# Editing a nanobody against a DjlA domain protein

Our target was a co-chaperone DjlA N-terminal domain-containing protein from unclassified Acidobacteriota.

Target sequence: MDEALLALLIGAMNANDHVSPEEGARAHNIIWSMRRFRRKSGETVERLIERMRQLIEEHGPERAVAAAARALPARLRKSAFAVAADLVLTDGRLEGSERRYLIALGHGLTLDSKIINGILEVMRVKNAI

Starting nanobody, numbered sequentially along the chain: DVQLQESGGGLVQAGGSLRLSCAASGSISRFYSVGWWRQAPGKEREFVARIYGGGNIRLADSVKGRFTISIDSAENTLALQMNRLKPEDTAVYYCFATTRRTYWGQGTQVTVSS

Computed backbone of the complex, before any changes:
């Protein structure tokens, strides 16, 4: 479960063509604010991050993301999509590879288009401020 | 592609200090995060420190209070200041930088004698 969630977030990072200090800060805040990592040591979380990065690099982001999406419990799938979208949408805009990643992720998580688009719109509104 | 080159390793007595540097061929401010891992002989790689874009820092519990990670944007380098070194800190230290993929340096040896 924790591995699957991190794999989806790392996949989102790999989809980003350009990275800014704001996006770096957002990545930190998203990963380290999750309740699911609250009880884990920082070293344990870092080991999980590196292990998921290696799997994505070895198998490619599409296969790794699909496997991670299948492994997530249904109750976490909307949340996983939302945090991946938050990581990618710095100014509320979707561009090329990020858009393709999020659409593929939403379908791999078996989310309907209304849910996908609703979450993306909320992130766009949130990031406009 | 980004190339990373570590420097500053060496032999030091316990209680001593070393400063590692990592030079990047691309802008170091264009990464989600940059940092250090280490690997002692016969052991798995161990996380040491990471600094995110925007300045947030994560340190391994074993090095908190002794190690400081920093970025010098003008020199385009990542640094690891290692104080109060212990024999247990002996390892090859690797810098890394993560963007669309993660780049690694070749490593620099740090040896702490008692």
């Amino acid at each position: 479960m924790d591995e699957a969630l991190l794999a989806l977030l790392i996949g989102a990072m790999n989809a980003n063509d350009h990275v800014s200090p704001e996006e770096g800060a957002r990545a930190h805040n998203i990963i380290w604010s999750m309740r699911r990592f609250r009880r884990k040591s920082g070293e344990t979380v870092e080991r999980l991050i590196e292990r998921m990065r290696q799997l994505i690099e070895e198998h490619g982001p599409e296969r790794a993301v699909a496997a991670a999406a299948r492994a997530l419990p249904a109750r976490l799938r909307k949340s996983a999509f939302a945090v991946a979208a938050d990581l990618v949408l710095t100014d509320g805009r979707l561009e090329g590879s990020e858009r393709r990643y999020l659409i593929a992720l939403g379908h791999g998580l078996t989310l309907d288009s209304k849910i996908i688009n609703g979450i993306l719109e909320v992130m766009r509104v949130k990031n406009a401020i | 592609d980004v190339q990373l080159q570590e420097s500053g390793g060496g032999l030091v007595q316990a209680g001593g200090s070393l400063r590692l540097s990592c030079a990047a061929s691309g802008s170091i401010s264009r990464f989600y995060s940059v940092g250090w891992w280490r690997q002692a002989p016969g052991k798995e790689r161990e996380f040491v420190a990471r600094i995110y874009g925007g300045g947030n820092i994560r340190l391994a519990d074993s090095v908190k209070g002794r190690f400081t990670i920093s970025i010098d944007s003008a020199e385009n380098t990542l640094a690891l200041q290692m104080n109060r070194l212990k024999p247990e800190d002996t390892a090859v230290y690797y810098c890394f930088a993560t963007t669309r993929r993660t780049y690694w340096g070749q490593g620099t040896q740090v040896t702490v004698s008692s």

Every structure and binding effect you will meet here was computed, and none was measured.

## 1. Arg58Asn + Arg100Lys

Arg58Asn + Arg100Lys seemed to diminish predicted affinity sharply. In the parent, our best design so far, Arg58 in CDR2 lay against the target's His28 and Trp32, while Arg100 in CDR3 formed a salt bridge with its Asp17. The mutant had no reliable pose, so we could not tell which edit mattered.

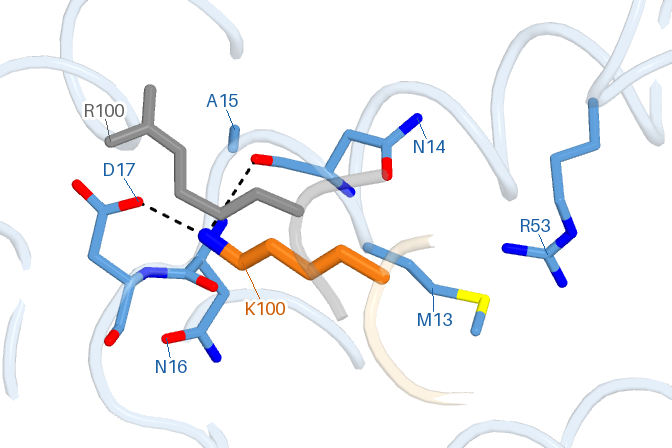
Arg100Lys near the target's Asn14, Asn16 and Asp17, with the old side chain gray, the new one orange and target residues blue. Each close-up shows one of several predicted models, with close polar atoms joined by dashes; the text counts only contacts that most of the models share.

## 2. Tyr52Phe + Arg58Asn

Tyr52Phe + Arg58Asn probably impaired binding badly, according to the prediction. Tyr52 in CDR2 had touched the target's His28 and Trp32, hydrogen bonding to the latter. Phenylalanine lacks that hydroxyl, and shortening residue 58 may have weakened the same patch, but no dependable pose emerged.

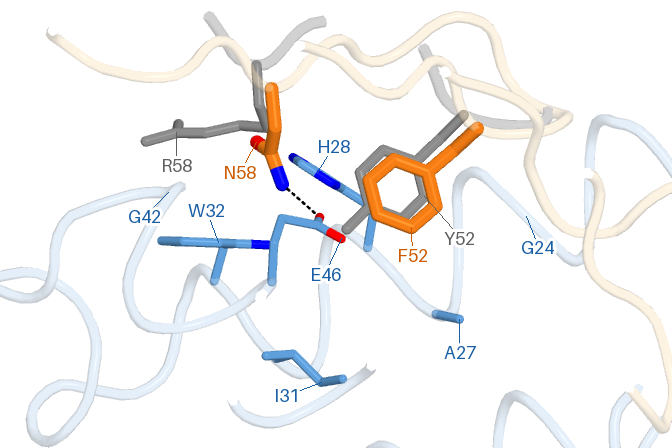
Tyr52Phe + Arg58Asn beside the target's His28, Trp32 and Glu46.

## 3. Tyr52Trp + Thr98Glu + Arg100Lys

With Tyr52Trp + Thr98Glu + Arg100Lys, predicted binding improved greatly. Trp52 gave up the hydrogen bond to the target's Trp32 but extended its packing to Gly24 and Ile49, plausibly thanks to its larger ring. In CDR3, Thr98 had only grazed the target; Glu98 formed a salt bridge with the target's Arg53, despite the like-charged Glu50 nearby. Lys100 lost the bridge to Asp17 but hydrogen bonded with the target's Asn14 and Asn16. The credit belonged to the set, which gave us our new parent.

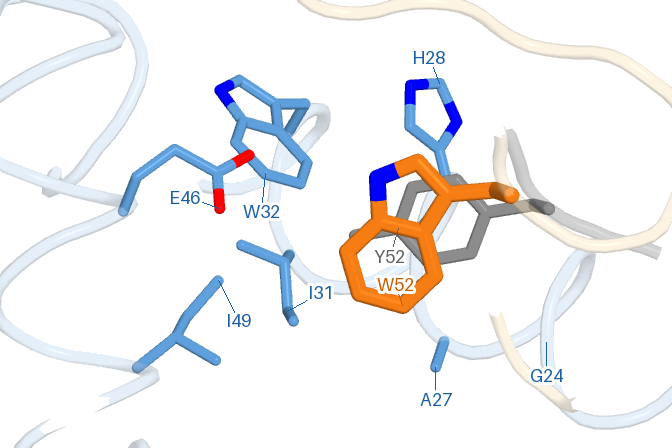
Tyr52Trp among the target's Gly24, His28, Trp32 and Ile49.

## 4. Ser33Gly + Arg58Asn

Following Ser33Gly + Arg58Asn, the target was predicted to be bound better than by the parent. Residue 33 in CDR1 made no lasting contact either way. Arg58 had engaged the target's His28 and Trp32, whereas Asn58 hydrogen bonded to its Gly42 backbone and Glu46. Trp52 also gained a hydrogen bond to that glutamate. Notice that Arg58Asn had appeared in both earlier setbacks, so its companions evidently mattered. We carried both edits forward.

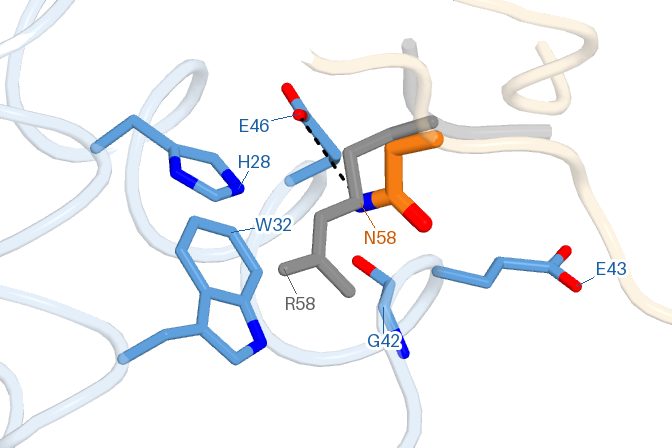
Arg58Asn near the target's Trp32, Gly42 and Glu46.

## 5. Trp52Phe + Gly54Ser + Arg101Pro

Trp52Phe + Gly54Ser + Arg101Pro seemed to cut modelled affinity steeply, leaving no credible pose. The parent's Gly54 and Arg101 only brushed the target, whereas Trp52 was extensively packed. The smaller ring was a natural suspect, though serine or proline could have disturbed their loops.

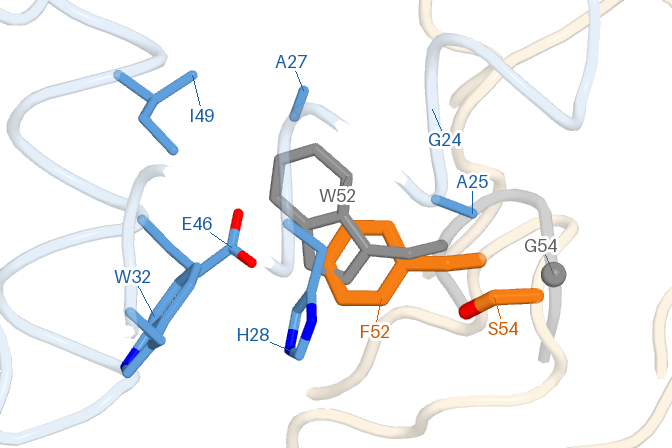
Trp52Phe + Gly54Ser laid onto the parent's pose, near the target's Ala25, His28 and Trp32.

## 6. Trp52Gln

Trp52Gln probably made binding much worse, as computed, and gave no trustworthy pose. Here we had position 52 in isolation. Glutamine can donate a hydrogen bond, but presumably could not replace the broad ring lying against the target's Gly24, His28, Trp32 and Ile49.

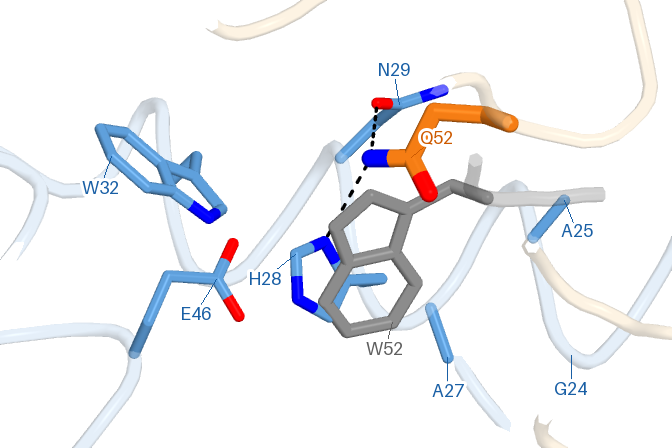
Trp52Gln beside the target's Gly24, His28 and Trp32.

## 7. Arg30Val + Trp52Gln

For Arg30Val + Trp52Gln, predicted binding again worsened greatly, with no convincing pose. Arg30 in CDR1 had merely skimmed the target's Val19, Ser20 and Pro21. Removing the tryptophan had sufficed for such a loss, so we learned only that valine did not rescue it.

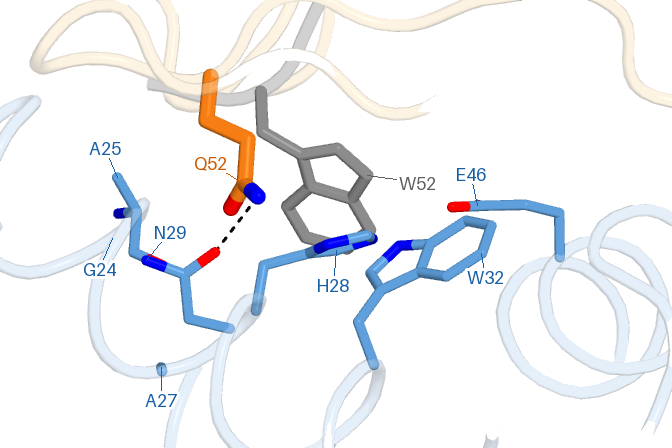
Trp52Gln near the target's His28, Trp32 and Glu46.

## 8. Tyr32Arg

After Tyr32Arg, the target was expected to be bound about as well as by the parent. Like tyrosine, arginine at this CDR1 position hydrogen bonded to the target's Met13 backbone and lay against Met13, Val19 and Gly24. It added a salt bridge to the target's Glu23 and a hydrogen bond to Asn14, while the binder's Lys100 lost a backbone bond to that asparagine. Gains and losses may have cancelled, and we kept tyrosine.

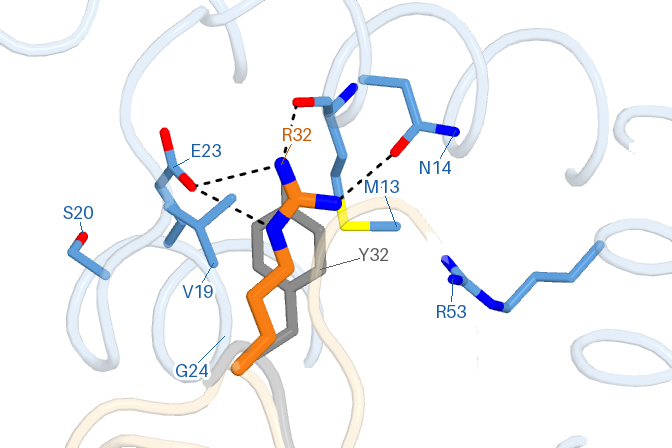
Tyr32Arg among the target's Met13, Asn14, Val19 and Glu23.

## 9. Gly53Lys + Lys100Met

Gly53Lys + Lys100Met seemed to lower predicted affinity severely. Gly53 in CDR2 had made a backbone hydrogen bond with the target's Ala25, and Lys100 had engaged its Asn14, Asn16 and Asp17. Methionine has no charged amine for those partners, but without a reliable pose we could not apportion the loss.

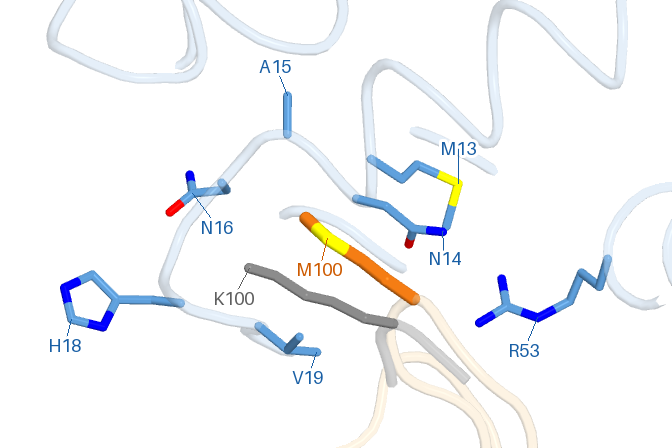
Lys100Met laid onto the parent's pose, near the target's Asn14 and Asn16.

## 10. Arg50Lys

Arg50Lys probably improved binding, the prediction indicated. In CDR2, lysine kept arginine's packing and salt bridge with the target's Glu46, so its own contacts did not explain the gain. Perhaps the slimmer side chain let its neighbours settle: Trp52 now packed on Glu46 too, and CDR3 gained hydrogen bonds to the target's Asn14 and Arg53. This mutant became the parent.

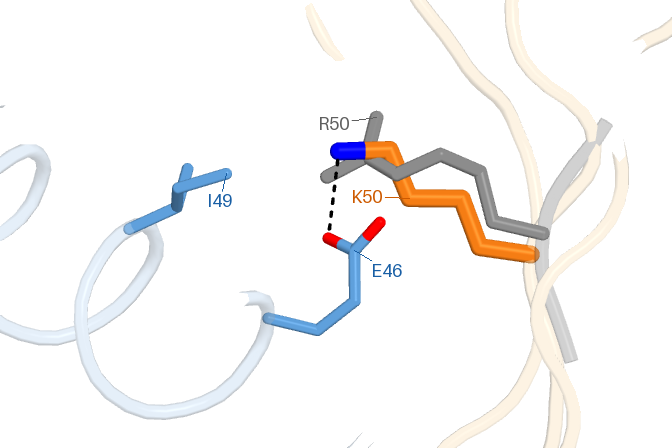
Arg50Lys beside the target's Glu46 and Ile49.

## 11. Gly53Lys

With Gly53Lys alone, predicted binding worsened. Lysine preserved the backbone bond to the target's Ala25 and added packing on Val19, Ser20, Pro21 and Gly24. However, the binder's Trp52 shifted from Gly24 toward Met13 and Ala27, and its Tyr32 lost touch with Glu23. The added bulk apparently unseated useful neighbours.

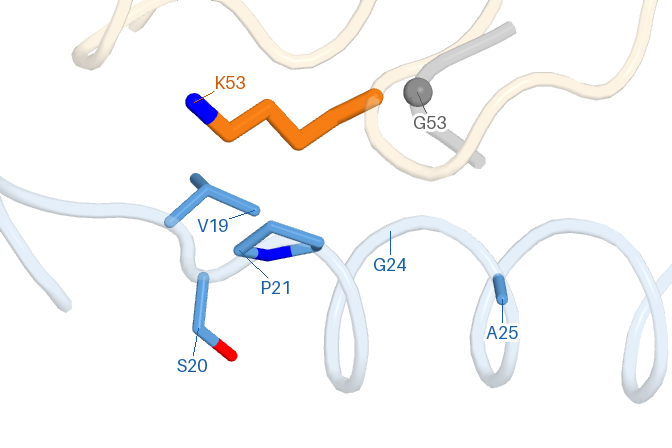
Gly53Lys near the target's Val19, Pro21, Gly24 and Ala25.

## 12. Trp52Tyr + Glu98Thr + Lys100Arg

Following Trp52Tyr + Glu98Thr + Lys100Arg, the target was predicted to be bound far worse than by the parent. This undid our third mutant's edits. Tyr52 held on to the target's His28 and Glu46 but lost Gly24, Trp32 and Ile49. Thr98 still touched the target's Arg53, without a salt bridge. Arg100 recovered the bridge to Asp17, which evidently did not compensate.

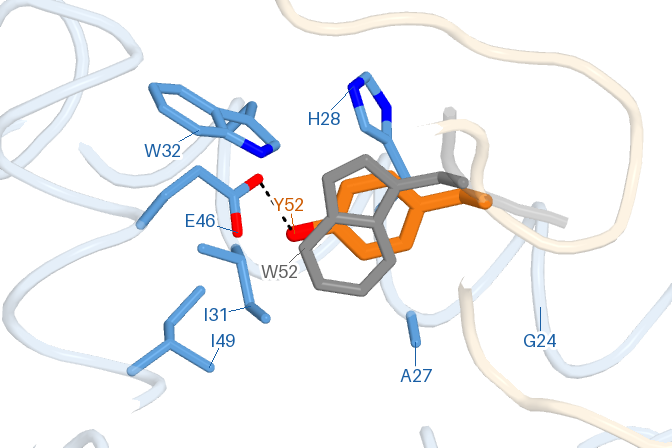
Trp52Tyr among the target's His28, Trp32, Glu46 and Ile49.

## 13. Arg30Leu + Asn56Gln + Asn58Met

Arg30Leu + Asn56Gln + Asn58Met seemed to diminish computed affinity greatly, and the pose became uncertain. Arg30 had been peripheral, Asn56 in CDR2 had rested on the target's His28, and Asn58 had hydrogen bonded to its Glu46. Methionine could not supply that bond, although any of the edits might have contributed.

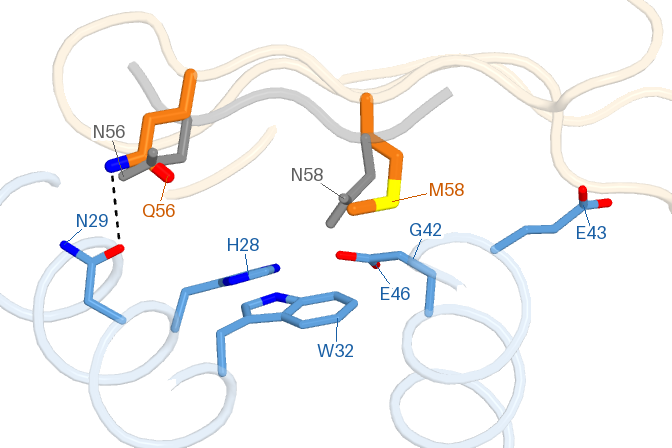
Asn56Gln + Asn58Met near the target's His28, Trp32, Gly42 and Glu46.

## 14. Gly53Val

Gly53Val probably impaired binding, going by the model. Valine touched the target's Val19 and Pro21 but lost the backbone bond to Ala25. As with lysine, the binder's Trp52 left Gly24 and its Tyr32 left Glu23. Since lysine had kept the backbone bond and still fared worse, crowding looked like the shared cause.

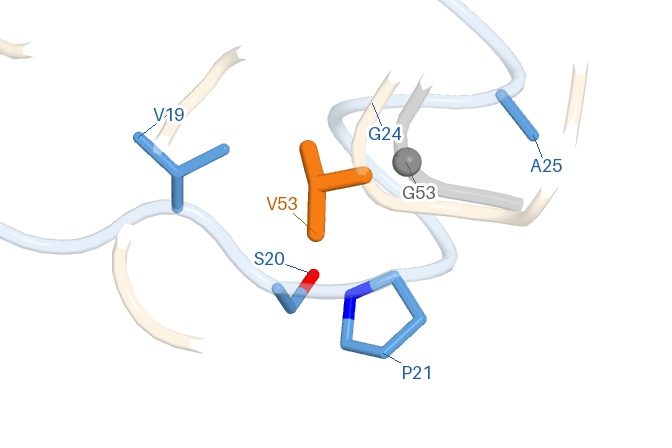
Gly53Val near the target's Val19, Pro21 and Ala25.

## 15. Glu98Trp + Thr102Arg

For Glu98Trp + Thr102Arg, predicted binding worsened drastically, with no dependable pose. Glu98 had paired with the target's Arg53, and Thr102 in CDR3 had hydrogen bonded with its Glu50, Arg53 and Glu57. Removing an acid and adding bulk and positive charge beside that arginine may have broken this network.

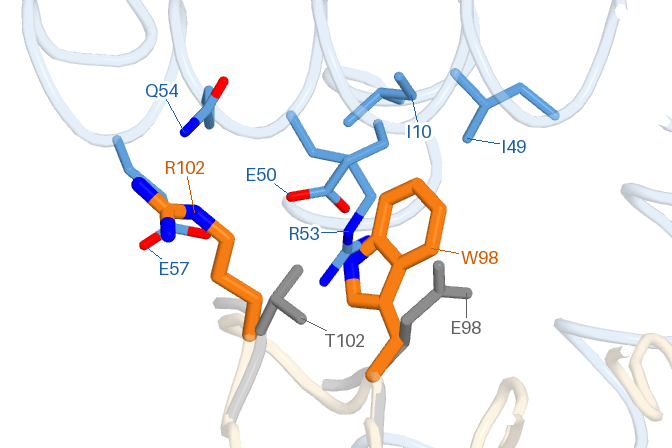
Glu98Trp + Thr102Arg laid onto the parent's pose, near the target's Glu50, Arg53 and Glu57.

## What the predictions favored

The best design was the tenth mutant, carrying Ser33Gly + Arg50Lys + Tyr52Trp + Arg58Asn + Thr98Glu + Arg100Lys. It had a confidently modelled interface and was predicted to bind far better than the start.

Final sequence: DVQLQESGGGLVQAGGSLRLSCAASGSISRFYGVGWWRQAPGKEREFVAKIWGGGNINLADSVKGRFTISIDSAENTLALQMNRLKPEDTAVYYCFAETKRTYWGQGTQVTVSS

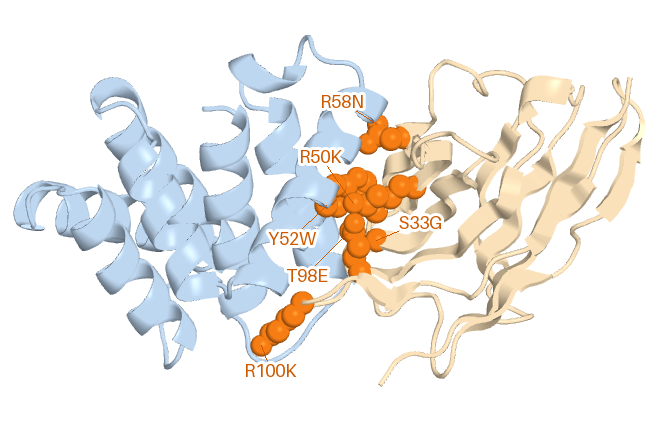
The final complex, with the target pale blue, the binder pale orange and side chains that differ from the start as orange spheres.

So what did this target want? The predictions favored a large aromatic, tryptophan, at binder position 52, against the target's Gly24, His28, Trp32 and Ile49, with glycine next door at 53. Around the target's Glu46, they preferred lysine at binder position 50 and, alongside Gly33, a short polar asparagine at 58.

In CDR3, the favored combination placed an acid at 98 and a small hydroxyl side chain at 102 by the target's Arg53, and lysine at 100 by its Asn14 and Asn16, though none was tested alone. Binder position 32 accepted tyrosine or arginine against the target's Met13 and Val19.

The predictions argued against shrinking residue 52, adding bulk at 53, or enlarging 98 and 102 together. Extra contacts did not reliably help when neighbouring residues lost theirs.